The target is Spx, a transcriptional regulator from Spiroplasma. Its binding site is mostly helical, running from a cluster of acidic side chains past two leucines to an aromatic patch at the C-terminus, with lysines and a histidine along one edge.

Target sequence: MIKVYVSPSCLSSKKVIQFFDKHKIPYIKRNIIQNPLTESEIKVLLQFVPNGVHDIVSSRAKFIKMHAVNIENLRMKEVYELIKTSPTVLKRPIILQEDKKRIQIGYNEDEIELFLRDNLEKEFDDYYKIF

The starting design is a 74-residue minibinder with two helices: LEEIIRPIQERIRALEADAEELDQQIREEQARARREGARGPSPKEERLKRLRKMIRREIVMWRALLAKANEAAQ

Modelled complex:
Amino acid sequence: MIKVYVSPSCLSSKKVIQFFDKHKIPYIKRNIIQNPLTESEIKVLLQFVPNGVHDIVSSRAKFIKMHAVNIENLRMKEVYELIKTSPTVLKRPIILQEDKKRIQIGYNEDEIELFLRDNLEKEFDDYYKIF
Amino acid sequence: LEEIIRPIQERIRALEADAEELDQQIREEQARARREGARGPSPKEERLKRLRKMIRREIVMWRALLAKANEAAQ
Repeated sequence: MIKVYVSPSCLSSKKVIQFFDKHKIPYIKRNIIQNPLTESEIKVLLQFVPNGVHDIVSSRAKFIKMHAVNIENLRMKEVYELIKTSPTVLKRPIILQEDKKRIQIGYNEDEIELFLRDNLEKEFDDYYKIF
Repeated sequence: LEEIIRPIQERIRALEADAEELDQQIREEQARARREGARGPSPKEERLKRLRKMIRREIVMWRALLAKANEAAQ
């Protein structure tokens, strides 16, 4: 199952949703502002990215810049608390497909095609098995 | 088997519509690039062509699946 973590008024998030809707790719949308990620969910994201917190937290986020937060010096408990209390520090969108061990952060026109290809292949295989 | 054939037909029509839309987007990108003096395909044009190639391959596969489904219905 594909999960898409988004925020309202994020253009890149809208592009991902529009692509998935257009191509009838099934997904679950999560508004991370209204329903912030749990510590457990953040741990899952960190397992899938090569560079840890730097891959999922934006150093350009308003909260980070306003408070001069040094992400490199945060302990993991502090990272979880930061994301829970200031969800806008998360990069958006995040596309997670745990069964394929796949994560995409941001809207990337080249990488988004992989989700379409995989969905078409799955649908094809499901029908092909009937015959 | 009609329950299976109809969704397959609908997928083929959607893929064909996607290919037509990509053809249009490629022409628009080519025209844009020419107005700006480019002398070869832009990265966007190359990306669109790669996606179109994938969609066209899928259409071939899905048409073969439809033929198999129609044969099974007889």

Every structure and binding effect described here is predicted by computation, not measured.

The first mutant is Ile4Val + Ala69Met. Binder Ile4, in helix 1, rests against target Tyr127, Ile130 and Phe131, while Ala69, in helix 2, meets the same Phe131. The pair is predicted to destabilize the complex greatly. No reliable binding geometry emerges, but trimming one side chain and enlarging the other may spoil the fit around that ring.

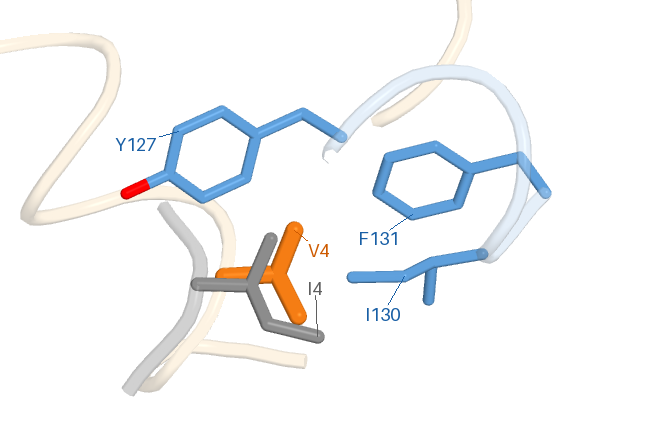
Ile4Val beside target Tyr127, Ile130 and Phe131, with the old side chain gray, the new one orange and target residues blue. Only one of the repeated predictions is pictured each time, with dashes for its possible hydrogen bonds; the discussion ignores those that don't recur across predictions.

In Ile8Phe + Arg11Glu + Arg47Ala, the original Ile8 touches target Tyr127, and the arginines form salt bridges with target Glu123 and Glu109, respectively. This mutant is predicted to bind far worse. Its placement is uncertain, though neither bridge can survive, and Glu11 could repel target Glu123.

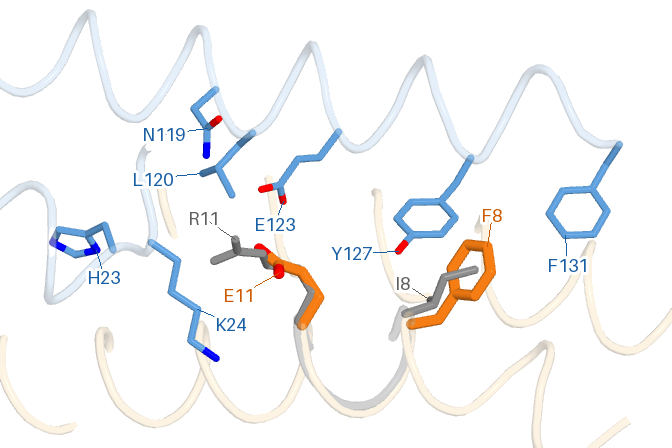
Arg11Glu and Ile8Phe overlaid on the starting pose, near target Leu120, Glu123 and Tyr127.

Ile8Trp + Leu65Ile changes two neighbors of target Tyr127, with Leu65 also nestled against target Phe124, Tyr128 and Phe131. A much weaker binder is expected. The new contacts cannot be trusted; a bulky indole or a side chain branched nearer the backbone might fit poorly among these rings.

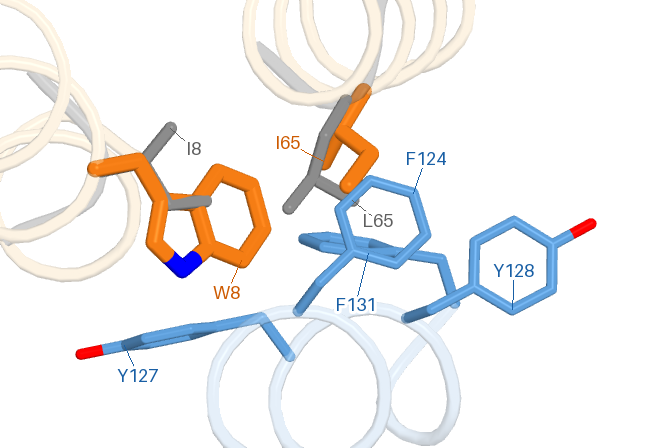
Leu65Ile and Ile8Trp overlaid near target Phe124, Tyr127, Tyr128 and Phe131.

Arg11Thr + Glu21Leu + Leu65Phe replaces the salt-bridge partners of target Glu123 and Lys22, along with the leucine in the aromatic patch. The combination is predicted to be harmful. There is no dependable structure to inspect, so lost charge pairing and crowding by Phe65 both remain possible causes.

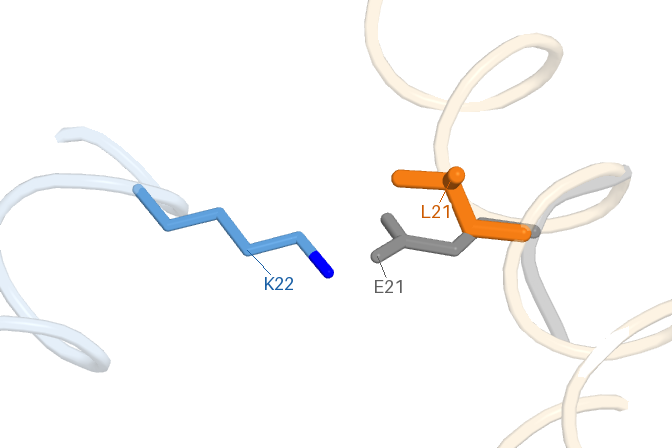
Glu21Leu overlaid beside target Lys22.

Next comes Pro7His + Ile8Trp + Arg50His. Binder Pro7 and Ile8 lie against target Tyr127, and Arg50 pairs with target Asp110 and Glu113. Predicted binding is far worse, with no well-defined arrangement. Mostly uncharged histidine probably replaces arginine poorly, and tryptophan is again a suspect.

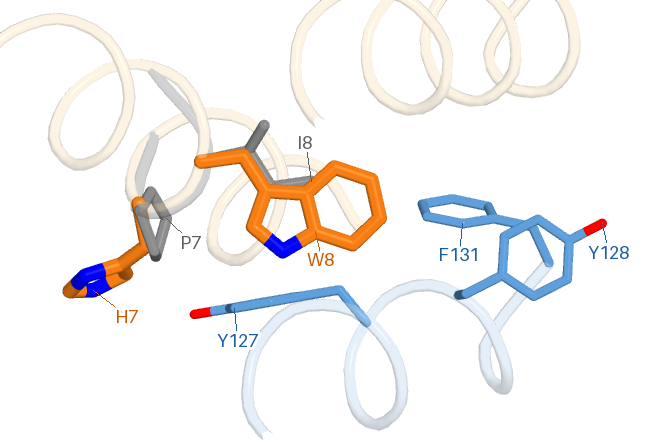
Ile8Trp and Pro7His overlaid near target Tyr127, Tyr128 and Phe131.

Ile8Ser + Arg11Met alters the contact with target Tyr127 and the arginine that reaches target Leu120 and Glu123. These swaps are predicted to be strongly deleterious. The binder cannot be placed reliably, perhaps because serine offers little nonpolar surface and methionine no charge.

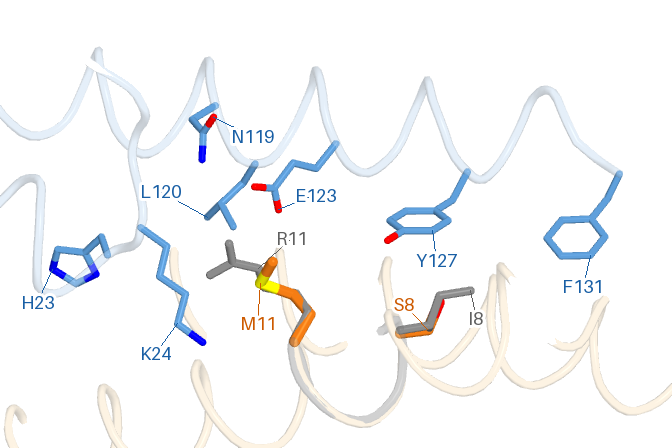
Arg11Met and Ile8Ser overlaid near target Leu120, Glu123 and Tyr127.

With Ile4Gln + Met54Val, the swaps fall on an isoleucine in the aromatic patch and a methionine lying across target Leu116 and Arg117. The complex is predicted to be much less stable. Its geometry is doubtful, but glutamine may be too polar for the patch and valine too short to reach its partners.

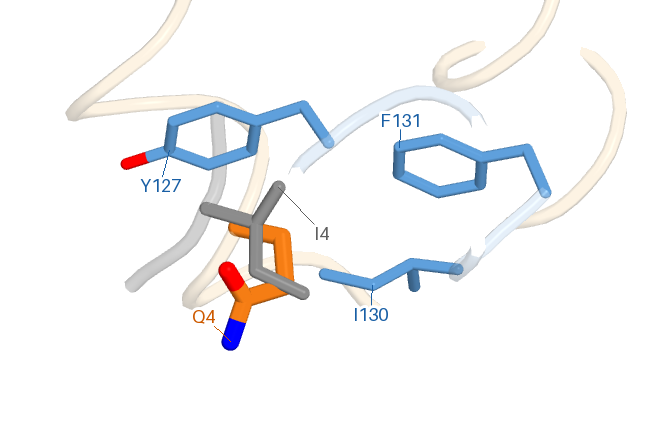
Ile4Gln with target Tyr127, Ile130 and Phe131.

Leu51Phe + Met61Lys + Trp62Phe is confined to helix 2. Leu51 touches target Glu113, Met61 touches target Phe124, and Trp62 spans target Glu123, Phe124 and Tyr127. The mutant is expected to be a far weaker binder. No trustworthy pose results; shrinking the broad tryptophan surface is one plausible cause, though the three swaps are not separated here.

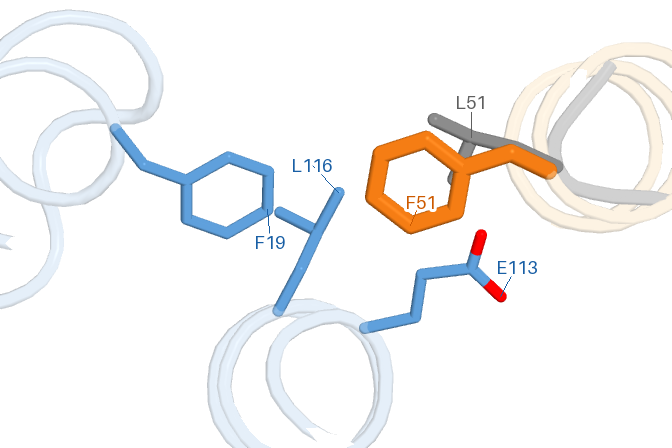
Leu51Phe overlaid near target Phe19, Glu113 and Leu116.

Pro7Met + Arg11Val + Ala69Tyr changes residues that meet target Tyr127, Glu123 and Phe131, respectively. It is predicted to be very harmful, and the binding mode is unresolved. Valine cannot keep the salt bridge, and tyrosine may not fit where alanine does.

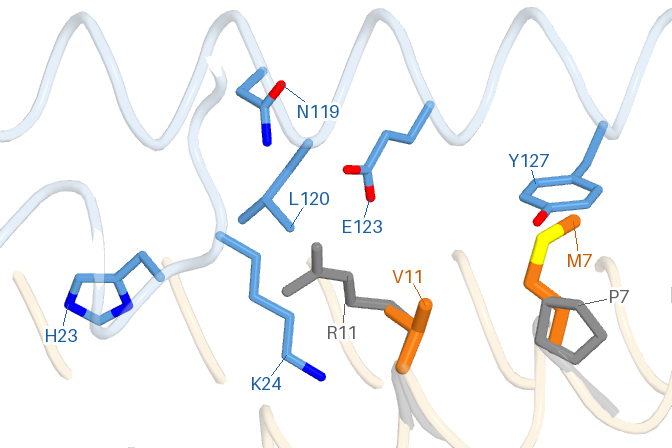
Arg11Val and Pro7Met overlaid near target Leu120, Glu123 and Tyr127.

In Pro7Lys + Met61Lys, the outgoing residues lean on target Tyr127 and Phe124. This mutant is predicted to bind better and becomes the best design so far. Both lysines keep those contacts, and binder Leu1 and Ile8 now reach target Phe131, although Arg11 and Leu15 leave target Leu120. Removing proline may regularize helix 1, while lysine's long hydrocarbon stem can still lie against a ring. Lys61 also appeared alongside Trp62Phe, which suggests it was not the sole problem there.

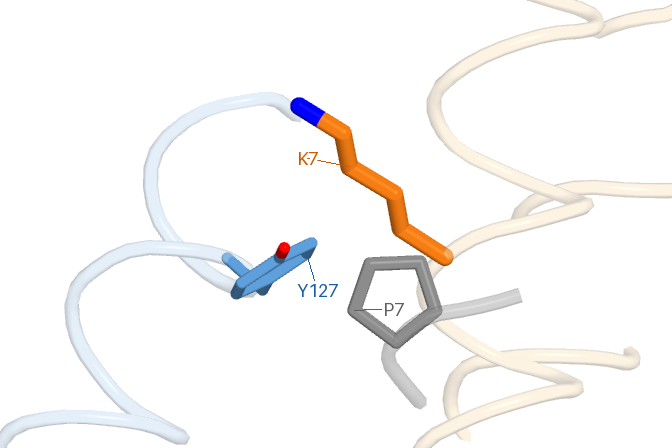
Pro7Lys beside target Tyr127.

Built on those two lysines, Ala14Glu + Lys44Arg + Glu58Phe changes two residues without steady target contacts, plus Glu58, which touches target Leu120. The set is predicted to stabilize the complex, and all three swaps are carried forward. Glu14 forms a salt bridge with target Lys24, Phe58 covers target Arg117, Leu120 and Glu121, and Arg44 finds no lasting partner. Binder Arg11 also gains a hydrogen bond to the backbone of target His23. The new charge pair and the broader nonpolar contact could both contribute.

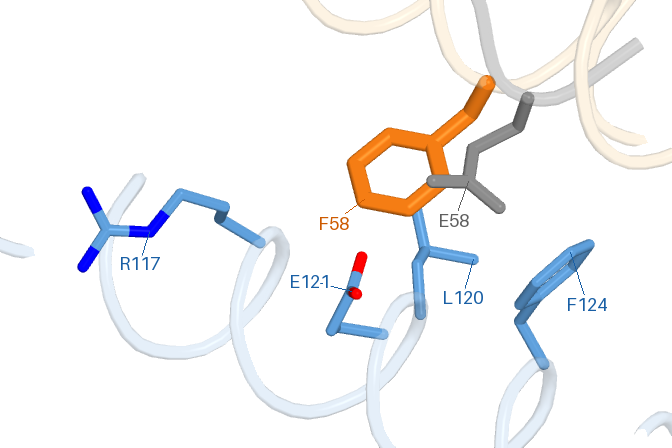
Glu58Phe among target Arg117, Leu120, Glu121 and Phe124.

Arg47Ile + Leu51Ser + Leu65Tyr alters the bridge to target Glu109, the contact with target Glu113 and the center of the aromatic patch. Compared with the best design so far, it is predicted to bind worse. Ile47 touches target Glu109 and Asp110, Ser51 hydrogen-bonds to target Glu113, and Tyr65 to the backbone of target Tyr127. Binder Ile4 and Ile8 lose contact with that tyrosine, so the new hydrogen bonds may not repay the disturbed packing and missing bridge.

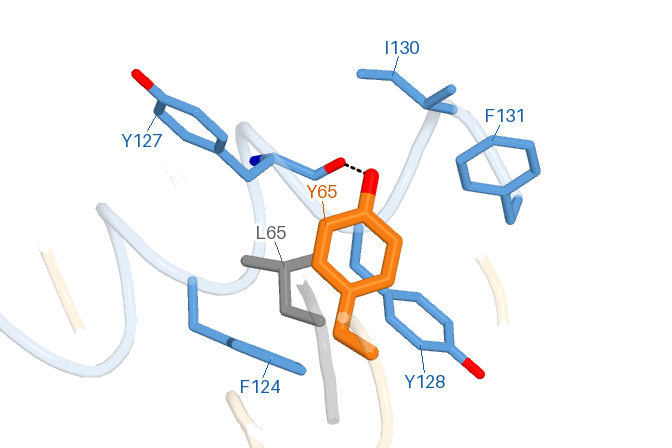
Leu65Tyr among target Phe124, Tyr127, Tyr128, Ile130 and Phe131.

Arg47Val + Lys61Arg replaces the partner of target Glu109 and a lysine that by now bridges to target Glu121 as well as touching Phe124. The pair is predicted to be roughly neutral and is not kept. Arg61 preserves both interactions, while Val47 touches target Glu109 without a charge pair. That bridge seems dispensable here, unless other shifts compensate.

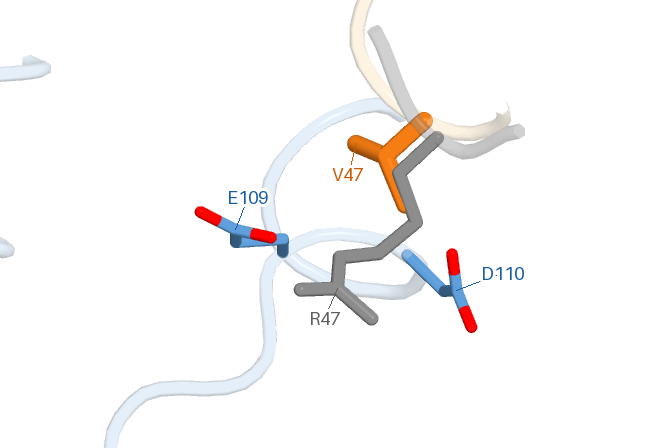
Arg47Val beside target Glu109 and Asp110.

In Asp18Leu + Leu51Phe, the original aspartate only grazes target Lys22 and His23, and the leucine meets target Glu113. The swaps are predicted to be beneficial, and both join the best design so far. Leu18 settles against target His23, while Phe51 reaches target Phe19, Glu113 and Leu116. Binder Arg47 picks up a bridge to target Asp110 as Arg50 loses both of its own. Added nonpolar burial probably outweighs that loss. Since Phe51 and Lys61 can coexist, suspicion for their earlier triple mutant falls on Trp62Phe, although the background differs.

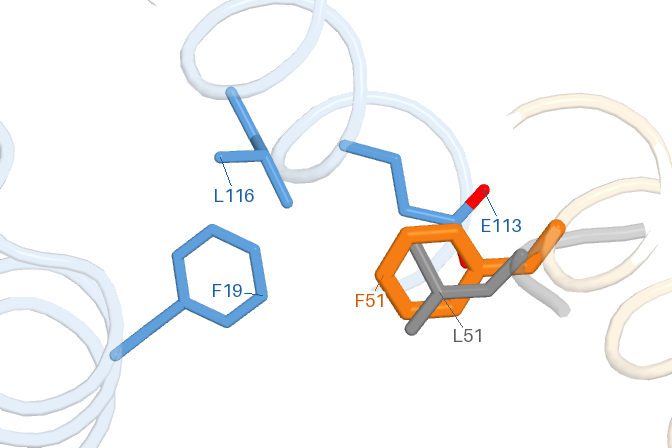
Leu51Phe with target Phe19, Glu113 and Leu116.

Arg11His + Lys61Met changes the arginine linking target His23, Leu120 and Glu123, and reverts the lysine that meets target Glu121 and Phe124. A weaker binder is expected. The binder adopts a different pose, in which His11 has no steady partner and Met61 retains only target Phe124. The two lost salt bridges may have helped set its orientation.

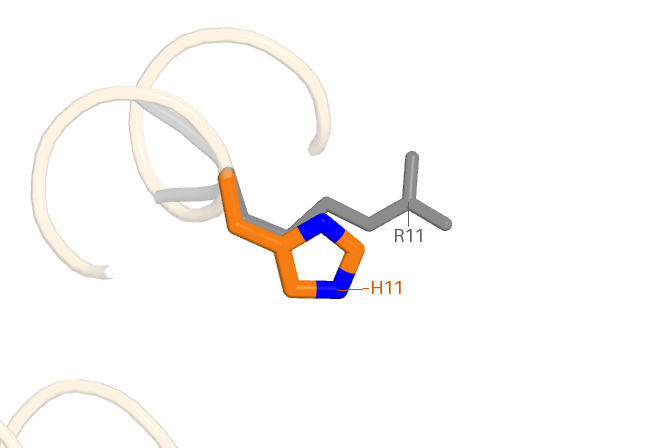
Arg11His, with the old binder laid onto the new pose and no target residue close enough to draw.

Glu21Gln + Phe51Ala acts on the bridge to target Lys22 and the ring against target Phe19, Glu113 and Leu116. It is predicted to destabilize the complex. Gln21 still hydrogen-bonds to the lysine, whereas Ala51 scarcely reaches target Glu113. The vacated space is a likely cause, though the lost charge may also matter.

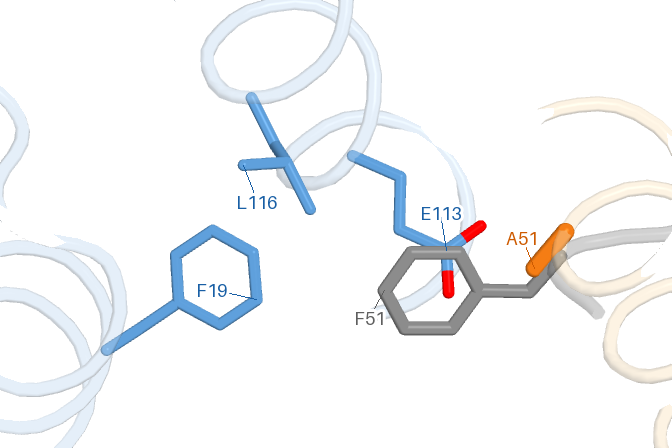
Phe51Ala with target Phe19, Glu113 and Leu116.

In Ile8Glu + Arg47Gln, the isoleucine starts against target Tyr127 and the arginine pairs with target Glu109 and Asp110. This mutant is predicted to bind far worse. Glu8 still touches the tyrosine, and Gln47 contacts target Asp110 and hydrogen-bonds to Glu113, while contacts elsewhere with target His23, Lys24 and Tyr128 are lost. Because an earlier mutant tolerated losing Arg47, a carboxylate in the aromatic patch is the likelier culprit.

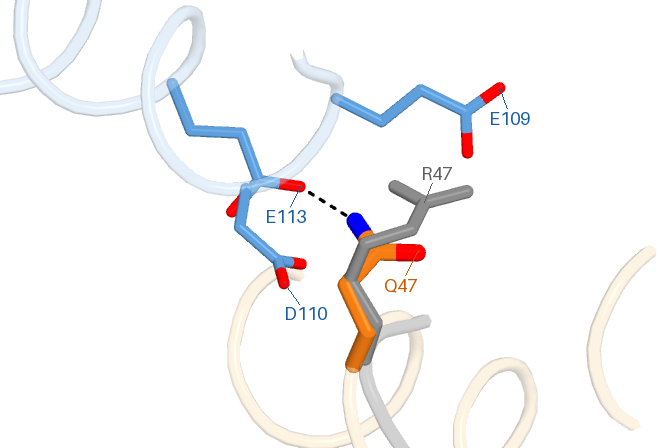
Arg47Gln with target Glu109, Asp110 and Glu113.

Arg11Leu + Arg50Glu + Met54Leu replaces the link to target His23, Leu120 and Glu123, a glancing contact with target Asp110, and a contact with target Arg117. The result is predicted to be deleterious. Leu54 keeps its partner, but Leu11 only brushes the target and Glu50 makes no consistent contact. Losing Arg11's polar interactions probably hurts, and Glu50 may be repelled by the acidic cluster.

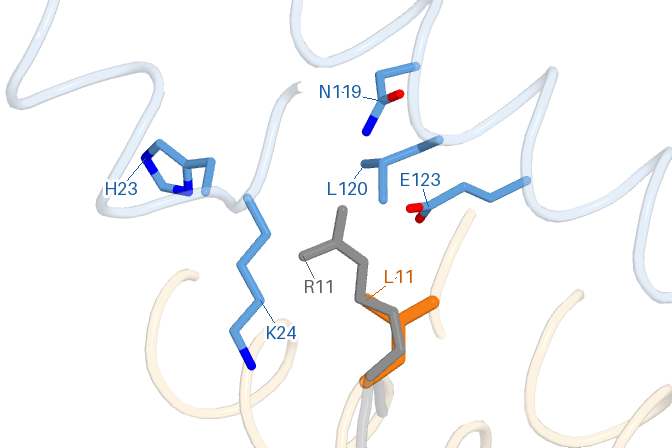
Arg11Leu near target His23, Lys24, Leu120 and Glu123.

The best design overall carries Pro7Lys + Ala14Glu + Asp18Leu + Lys44Arg + Leu51Phe + Glu58Phe + Met61Lys. It is predicted to bind far better than the start, with a confidently modelled interface.

Final sequence: LEEIIRKIQERIRELEALAEELDQQIREEQARARREGARGPSPREERLKRFRKMIRRFIVKWRALLAKANEAAQ

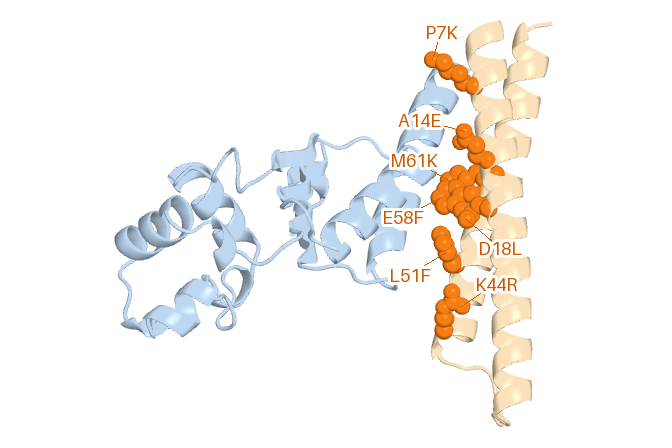
The final complex, with the target pale blue, the binder pale orange and side chains that differ from the start as orange spheres.

The predictions favor a binder that meets the target's aromatic patch with closely fitted nonpolar side chains: Ile4, Ile8, Trp62, Leu65 and a small Ala69. Farther along, they favor Phe58 over target Leu120, Phe51 against target Phe19 and Leu116, and Leu18 beside target His23. Around this core they favor complementary charges, with binder Arg11 facing target Glu123, lysine or arginine at 61 facing target Glu121, and binder Glu14 and Glu21 facing target Lys24 and Lys22. Binder Arg47 and Arg50 appear more negotiable.

Because the swaps always come in groups, each preference is an inference. With that caution, the predictions argue against removing Arg11, shrinking Phe51 or Trp62, enlarging Ala69, or changing the shape or polarity of binder positions 4, 8 and 65.